Substitutions in a minibinder against a predicted phosphoribosyltransferase

The target was a predicted phosphoribosyltransferase from the Terrabacteria group, possibly one domain of it.

Target sequence: MRFRDRREAGQRLAEALRDLEPEARAGQVVVLGIPRGGVVVAYEVARALEAPLDVVLAHKLGAPGNPELAIGAVAEDGTLWIDPLAVAELEIPPAYIEEETRRQQEELRRRAVRFRGLRPPVPVEGRTVVVVDDGIATGATMRVSLRSLRHRGAKRRIAAAPVAPPEMLPRVEAEADTVVVLYTPALFWAVGAFYEQFEQVSDEEVIALLEEAMAWGARS

Starting binder sequence: GVYRLEGSYFGSGSDDDDDDSSNDFALPLKGTFDTDTLKLKLKPDSDDEKKVRAFDPVVLKLILRRLKRVFAEQQDDEMEIEADSFSLRAVRIQ

The predicted pose of the binder on its target:
Amino acid sequence: MRFRDRREAGQRLAEALRDLEPEARAGQVVVLGIPRGGVVVAYEVARALEAPLDVVLAHKLGAPGNPELAIGAVAEDGTLWIDPLAVAELEIPPAYIEEETRRQQEELRRRAVRFRGLRPPVPVEGRTVVVVDDGIATGATMRVSLRSLRHRGAKRRIAAAPVAPPEMLPRVEAEADTVVVLYTPALFWAVGAFYEQFEQVSDEEVIALLEEAMAWGARS
Amino acid sequence: GVYRLEGSYFGSGSDDDDDDSSNDFALPLKGTFDTDTLKLKLKPDSDDEKKVRAFDPVVLKLILRRLKRVFAEQQDDEMEIEADSFSLRAVRIQ
Repeated sequence: MRFRDRREAGQRLAEALRDLEPEARAGQVVVLGIPRGGVVVAYEVARALEAPLDVVLAHKLGAPGNPELAIGAVAEDGTLWIDPLAVAELEIPPAYIEEETRRQQEELRRRAVRFRGLRPPVPVEGRTVVVVDDGIATGATMRVSLRSLRHRGAKRRIAAAPVAPPEMLPRVEAEADTVVVLYTPALFWAVGAFYEQFEQVSDEEVIALLEEAMAWGARS
Repeated sequence: GVYRLEGSYFGSGSDDDDDDSSNDFALPLKGTFDTDTLKLKLKPDSDDEKKVRAFDPVVLKLILRRLKRVFAEQQDDEMEIEADSFSLRAVRIQ
């Protein structure tokens, strides 16, 4: 199964989330996209539900000498997750973790200004939050984002994506109240393999989608 | 005993930290682990050169250390070995 593009995938994902329509009409649903590609999918979900749209920002923490190897993740609000196995097996000093966390938080602050300008984040306390990505391969940013949203007082946290490998579902379920994935292929190697068109999404596209969503989201 | 391993390494693309998830991937892995000699043979089951390069020797070292710990505690005919960067299933093949 291959989606034509992120827009179509988002439209199909919105159909799977239609049970949220009454809650969304009551102003109780917020849709958050994981940038950059996840915001395109999230936009279609938010549009169908007429729910507010925002970004959710998180970065991986890289191992000493190997930034490609994630040892944890940090969310915009400072919510931190550290893989204790990686820390123990690689003997990672606490000082390294502190400095890497600070570095990544600094980058997240810059991204927040880029995407939101001076606007505050859409409030999530007491609401159902749907966190959307265009696919969940590693799940690190999805999981730390879900954990952050629990700390921020979200009433219910839904993780949603068009595609993810089946072994990722239990890991996401540990941090979410509900997981909605349209396709769980046994042979999964990259998110883009399940899309006919999967061009890189620009910051400008993300900003434009966030602005377009204000047409319905401002009523909430 | 000797175990056949199958699973995935979960990695990130190297070139765009600002695209948090779109360049993430699951790299299929195949191999064997001998619990008597502690010899691990594990390799990517993929032709994608970029993803194969992301399978760093440090990751193999982490996997080996986890296997040693898990198999020192228990050696069932079927075992699951999980960490945040990988997931492996092991089946005894004698």

However plausible, the structures and binding effects described here were computed, not measured.

The first mutant combined Phe25Leu and Arg65Lys in the binder, and the modelled interface deteriorated relative to the starting design, which remained the reference. Phe25 had rested against target Ala190, while Arg65 had hydrogen-bonded to the backbone of target Glu89. The mutant could not be placed reliably, and neither substitution could be blamed alone.

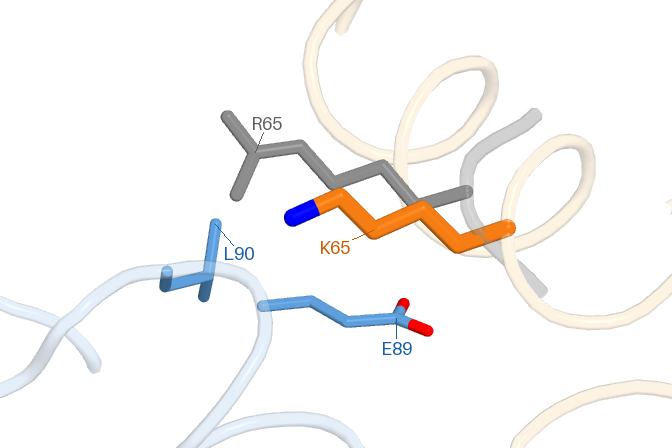
Arg65Lys is shown near target Glu89 and Leu90, with the old side chain gray, the new one orange and target residues blue. In every panel, a dashed line is a polar contact in that particular model; the discussion ignores those that don't recur across predictions.

With Asp19Tyr and Asp56Asn, the modelled interface improved, and this mutant became the reference. Loop residue 19 exchanged a hydrogen bond to the backbone of target Arg36 for packing against target His59, Lys60 and Thr141. Residue 56 kept its hydrogen bond to target Asn66. Either the added aromatic surface or the reduced negative charge may have helped.

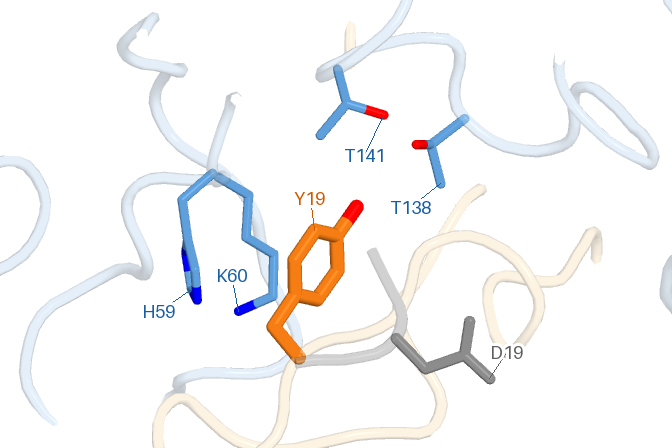
Asp19Tyr is shown near target His59, Lys60 and Thr141, with the old binder laid onto the new pose.

Val58Ala left the modelled interface about the same and was not kept. In the binder's second helix, valine had leaned on target Leu90, which alanine only grazed, so that contact seemed to contribute little.

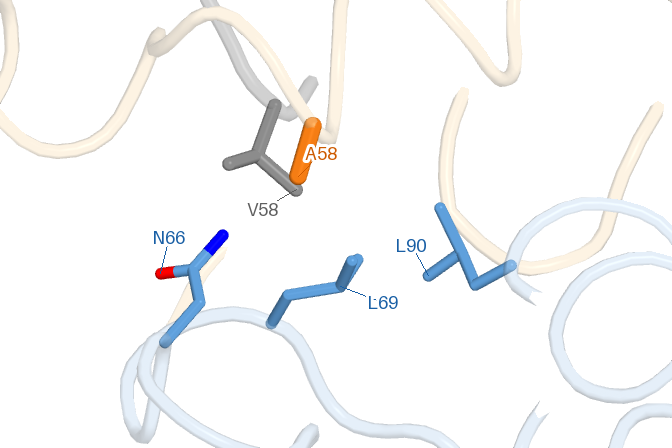
Val58Ala is shown with target Asn66, Leu69 and Leu90.

Asp24Thr with Phe25Ala made the modelled interface deteriorate sharply. Loop residue Asp24 had hydrogen-bonded to target Thr138, whereas Phe25 only brushed the target in this reference. That cast suspicion on the loss of aspartate, but the mutant gave no dependable structure to inspect.

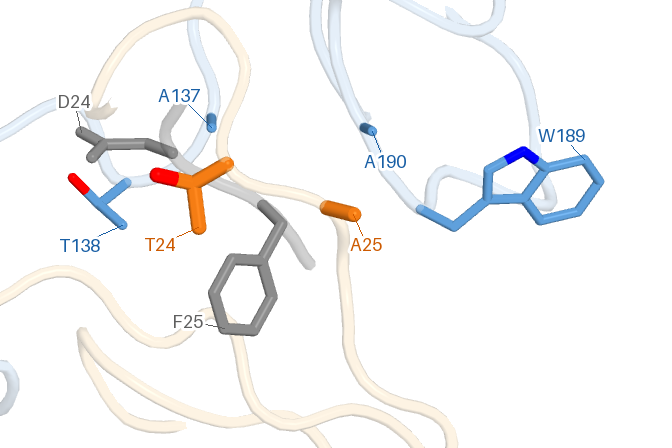
Asp24Thr and Phe25Ala appear beside target Ala137, Thr138, Trp189 and Ala190.

When Asp18Arg was paired with Asp24Phe, the modelled interface deteriorated greatly, and no convincing binding arrangement emerged. Asp18 had formed a salt bridge with target Arg36, which arginine might repel, and a phenylalanine side chain could not replace the hydrogen bond to target Thr138.

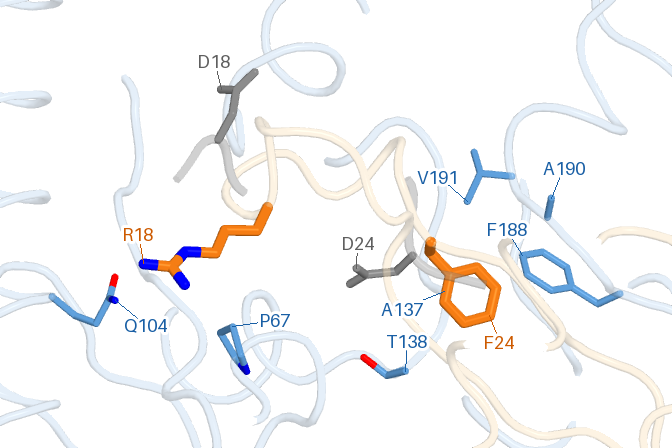
Asp18Arg and Asp24Phe are drawn with target residues including Gln104, Thr138 and Phe188.

The next mutant carried Tyr19Asp and Arg65His, and its modelled interface deteriorated. Asp19 still reached target His59 and Lys60 but not Thr141, while His65 touched target Glu89 without bonding to its backbone. Binder Ser12 also lost its backbone hydrogen bond with target Glu68. Any of these losses could have mattered.

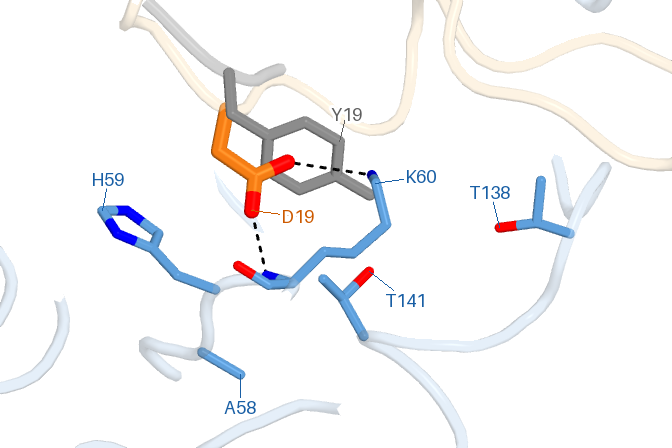
Tyr19Asp is shown against target His59, Lys60 and Thr141.

Asp16Gln and Asp24Ser together brought a large deterioration in the modelled interface. Asp16 had made salt bridges with target Lys60 and Arg103, and Asp24 had bonded to target Thr138. The mutant's placement was uncertain, as with both earlier mutants lacking Asp24.

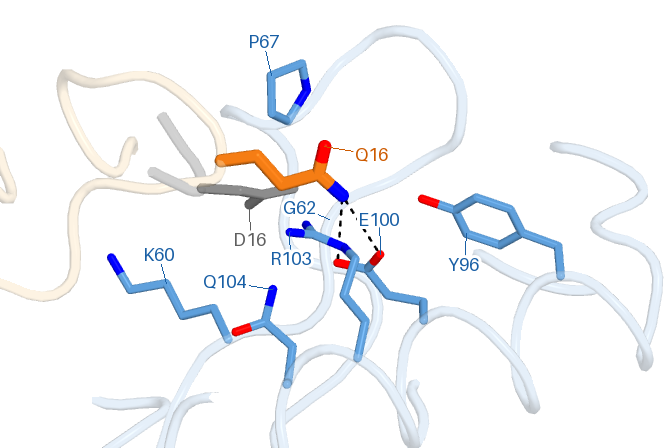
Asp16Gln appears near target Lys60, Glu100 and Arg103.

With Arg65Asn alone, the modelled interface improved, giving a new reference. The shorter, neutral side chain on the second helix preserved both the packing against target Glu89 and the hydrogen bond to its backbone. Binder Ala54 and Asn56 gained hydrogen bonds to target Asn66 and Gly65, respectively, suggesting a better seating of this region. Binder Asp16 lost its salt bridges, which therefore appeared dispensable.

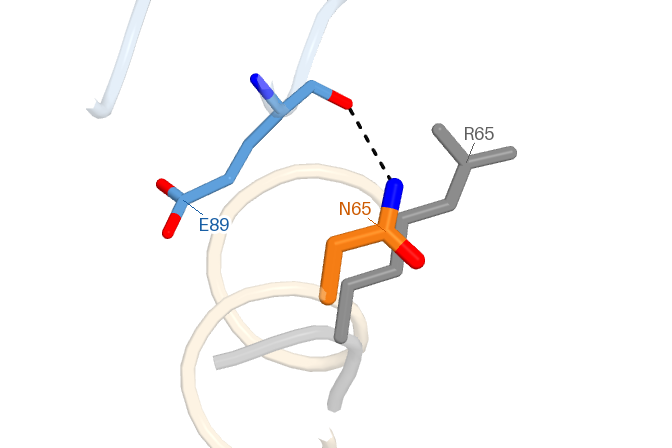
Arg65Asn is shown beside target Glu89.

After Ala26Ile and Arg66Lys, the modelled interface deteriorated severely. Ile26 kept the binder strand's backbone pairing with target Trp189, but its packing shifted from that residue to target Pro165. Lys66 still touched target Leu85 but lacked arginine's salt bridge to target Glu89. Extra bulk on the strand or shorter reach from the helix could have been responsible.

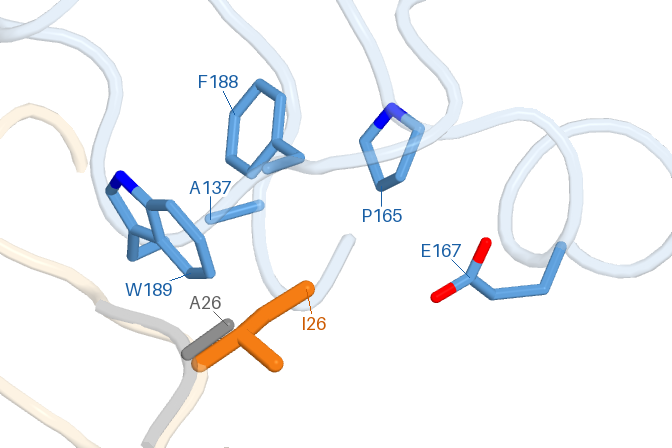
Ala26Ile is drawn near target Pro165, Phe188 and Trp189.

Combining Gly11Gln with Arg69Ile caused the modelled interface to deteriorate markedly. Residue 11 made only glancing contact in either form, while Ile69 gave up arginine's packing against target Leu85 and its salt bridge to target Glu89. The backbone bond from binder Ser12 to target Glu68 also vanished, so both lost charge pairing and a disturbed first strand were possible causes.

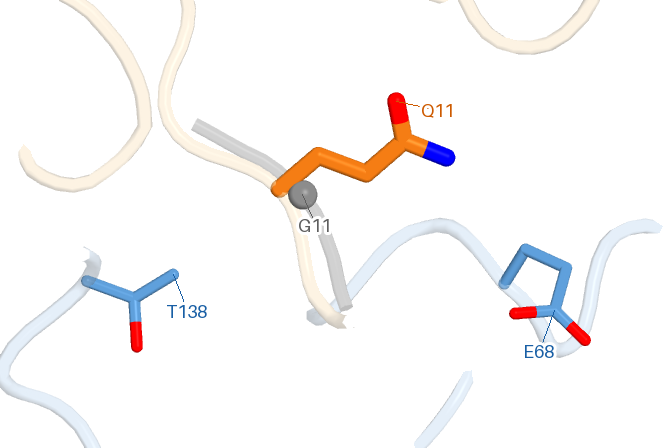
Gly11Gln appears with target Glu68 and Thr138.

Ser12Ala made no appreciable difference to the modelled interface, and the reference stayed. Alanine retained the backbone pairing with target Glu68 and lay against target Lys60 and Glu68, suggesting that the serine hydroxyl was unnecessary.

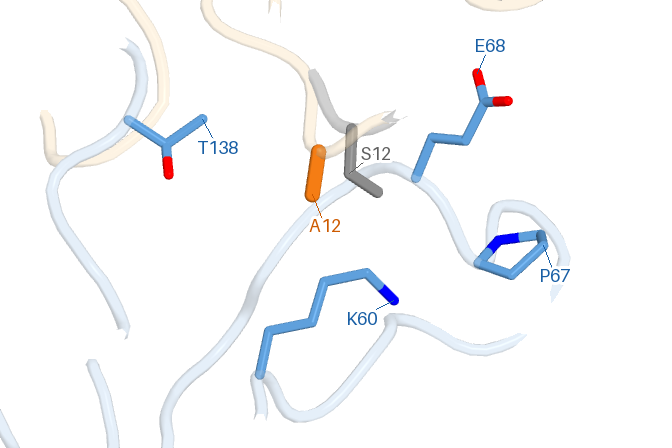
Ser12Ala is shown near target Lys60, Pro67, Glu68 and Thr138.

Under Ala83Gly, the modelled interface held steady, and the substitution was not carried forward. This strand residue bonded to target Arg171 through its backbone, as glycine also did.

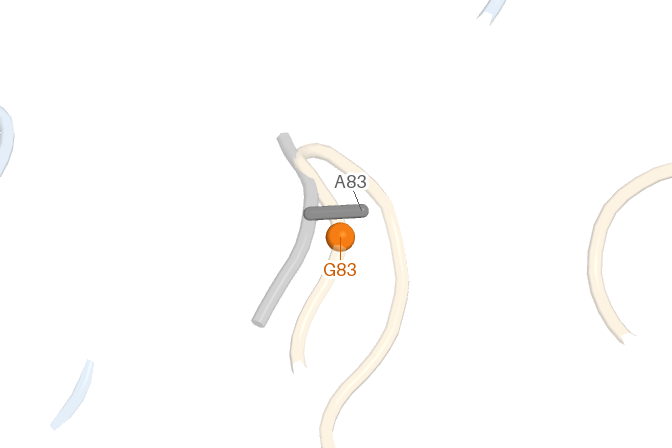
Ala83Gly is shown with no target residue near enough to draw.

With Glu80Leu, the modelled interface deteriorated. Neither side chain at this strand position touched the target consistently, so direct contacts did not explain the result. Elsewhere, binder Tyr9 lost contact with target Leu69, as did binder Asn56 and Val58 with target Gly65.

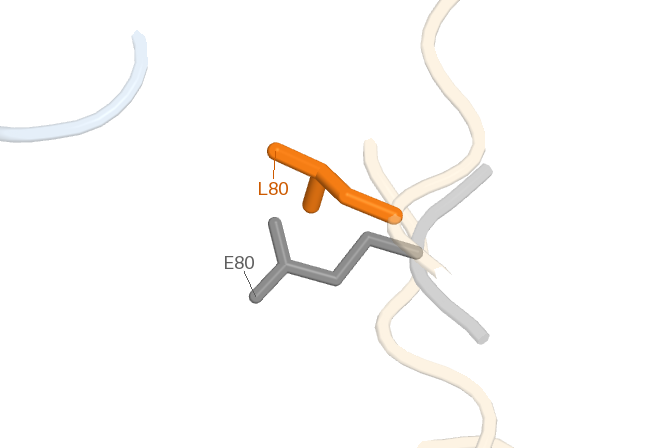
Glu80Leu appears without target residues, none being close enough to draw.

Asp24Gln on its own made the modelled interface deteriorate steeply. Glutamine still hydrogen-bonded to target Thr138 but lost the salt bridge that aspartate made with target Lys60 in this reference. Binder Ser12 also lost its packing against Lys60 and its backbone bond with target Glu68. Since an earlier reference had managed without that salt bridge, aspartate's compact shape probably mattered along with its charge.

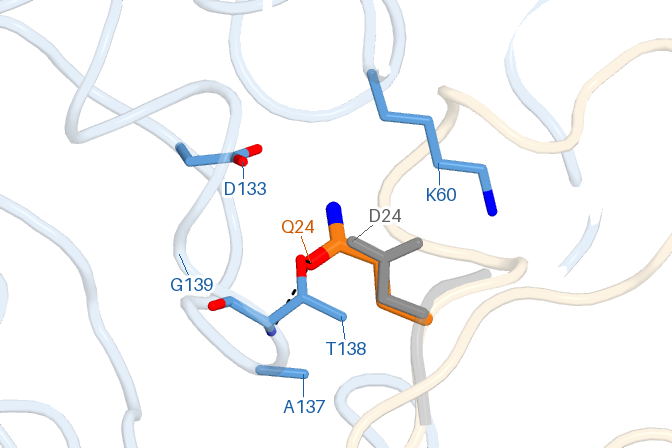
Asp24Gln is drawn among target Lys60, Asp133, Ala137 and Thr138.

When Tyr9Phe was paired with Ser12Ala, the modelled interface improved greatly, and the mutant became the reference. Phe9, on the first strand, rested on target Leu69 as tyrosine had, and Ala12 kept the backbone pairing with target Glu68. Binder Val59 now also reached Leu69, and binder Ala54 touched Glu68. Because Ser12Ala alone had been neutral, the gain pointed to Tyr9Phe, by itself or in combination. Removing the ring's hydroxyl may have allowed closer hydrophobic packing around the target leucine.

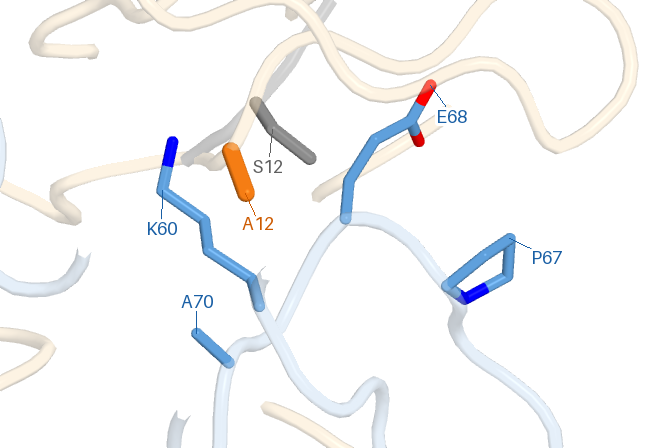
Ser12Ala is shown with target Lys60, Pro67, Glu68 and Ala70.

Ser21Asp with Asp84Ala led to a large deterioration of the modelled interface. Ser21 had hydrogen-bonded to target Asp133, and its replacement put a like charge there, although it gained a salt bridge to target Lys60. Ala84 kept contact with target Trp81 but lost the salt bridge to target Arg143 and the backbone hydrogen bond to target Arg171. Repulsion, lost anchoring or both may have been at work.

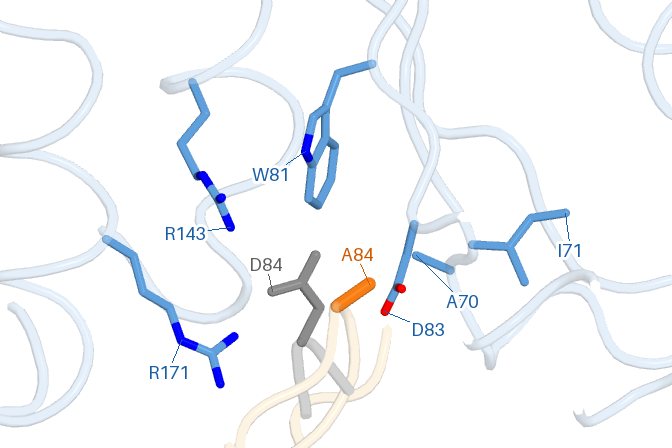
Asp84Ala appears near target Trp81, Asp83, Arg143 and Arg171.

In the Leu62Ile mutant, the modelled interface deteriorated sharply. Leucine had reached from the second helix to target Leu69, Ala86, Glu89 and Leu90. Isoleucine traded Leu69 for target Leu85, and binder Phe9 lost Leu69 too. Branching closer to the backbone apparently disrupted this hydrophobic cluster.

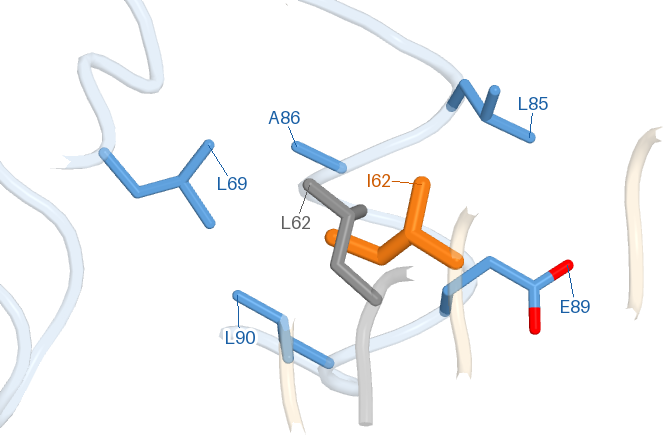
Leu62Ile is drawn with target Leu69, Leu85, Ala86, Glu89 and Leu90.

With Asn56Tyr and Ala83Arg, the modelled interface deteriorated substantially. Asn56 had hydrogen-bonded to target Asn66 and the backbone of target Gly65, whereas tyrosine found no lasting contact. Arg83 kept its backbone bond to target Arg171 and added contact with target Leu85. Position 56 seemed the likelier cause, though neither substitution was tested alone.

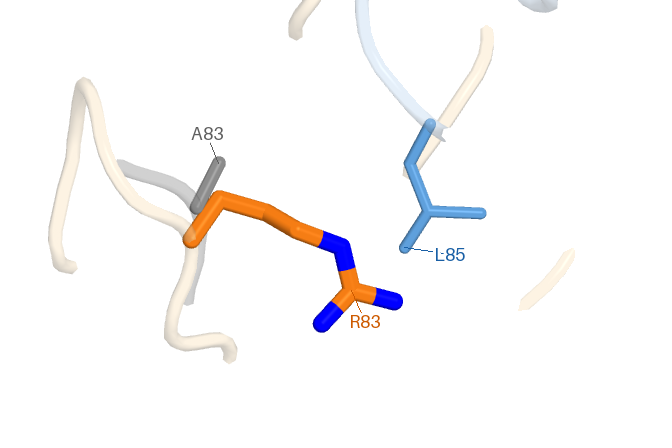
Ala83Arg is shown beside target Leu85.

The best design overall carried Tyr9Phe, Ser12Ala, Asp19Tyr, Asp56Asn and Arg65Asn. Its modelled interface was greatly improved over the start and was predicted with confidence.

Final binder sequence: GVYRLEGSFFGAGSDDDDYDSSNDFALPLKGTFDTDTLKLKLKPDSDDEKKVRAFNPVVLKLILNRLKRVFAEQQDDEMEIEADSFSLRAVRIQ

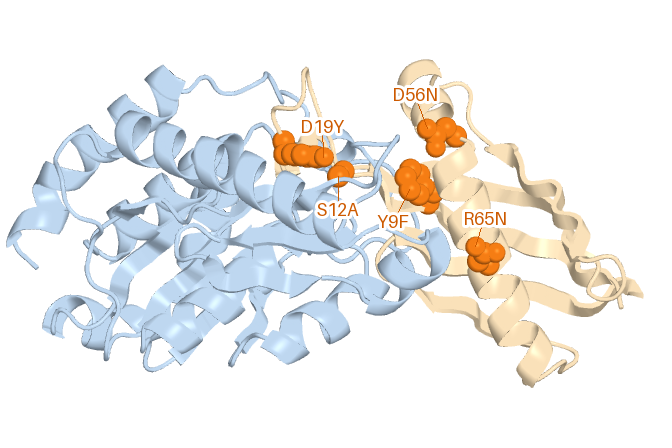
The whole final complex is shown with the target pale blue, the binder pale orange and side chains that differ from the start as orange spheres.

The predictions favored a binder that surrounded target Leu69 with nonpolar side chains, namely Phe9, Val59 and Leu62. They also favored a polar binder loop, with Asp24 at target Lys60 and Thr138 and neutral Ser21 at target Asp133. Small residues at binder positions 12 and 26 suited backbone pairing with target Glu68 and Trp189. Binder Tyr19, against target Lys60, and Asn56, at target Gly65 and Asn66, were favored as a pair. Binder Asn65, Arg66 and Arg69 engaged target Glu89, and binder Asp84 paired with target Arg143.

The clearest changes to avoid in the binder were replacing Asp24, putting isoleucine at 62 and, less severely, putting leucine at 80. Paired substitutions also argued, with less certainty, against bulk at 26 or 56, negative charge at 21, and removing Arg66, Arg69 or Asp84. Trimming residue 58 or 83 was tolerated but brought no predicted gain in binding.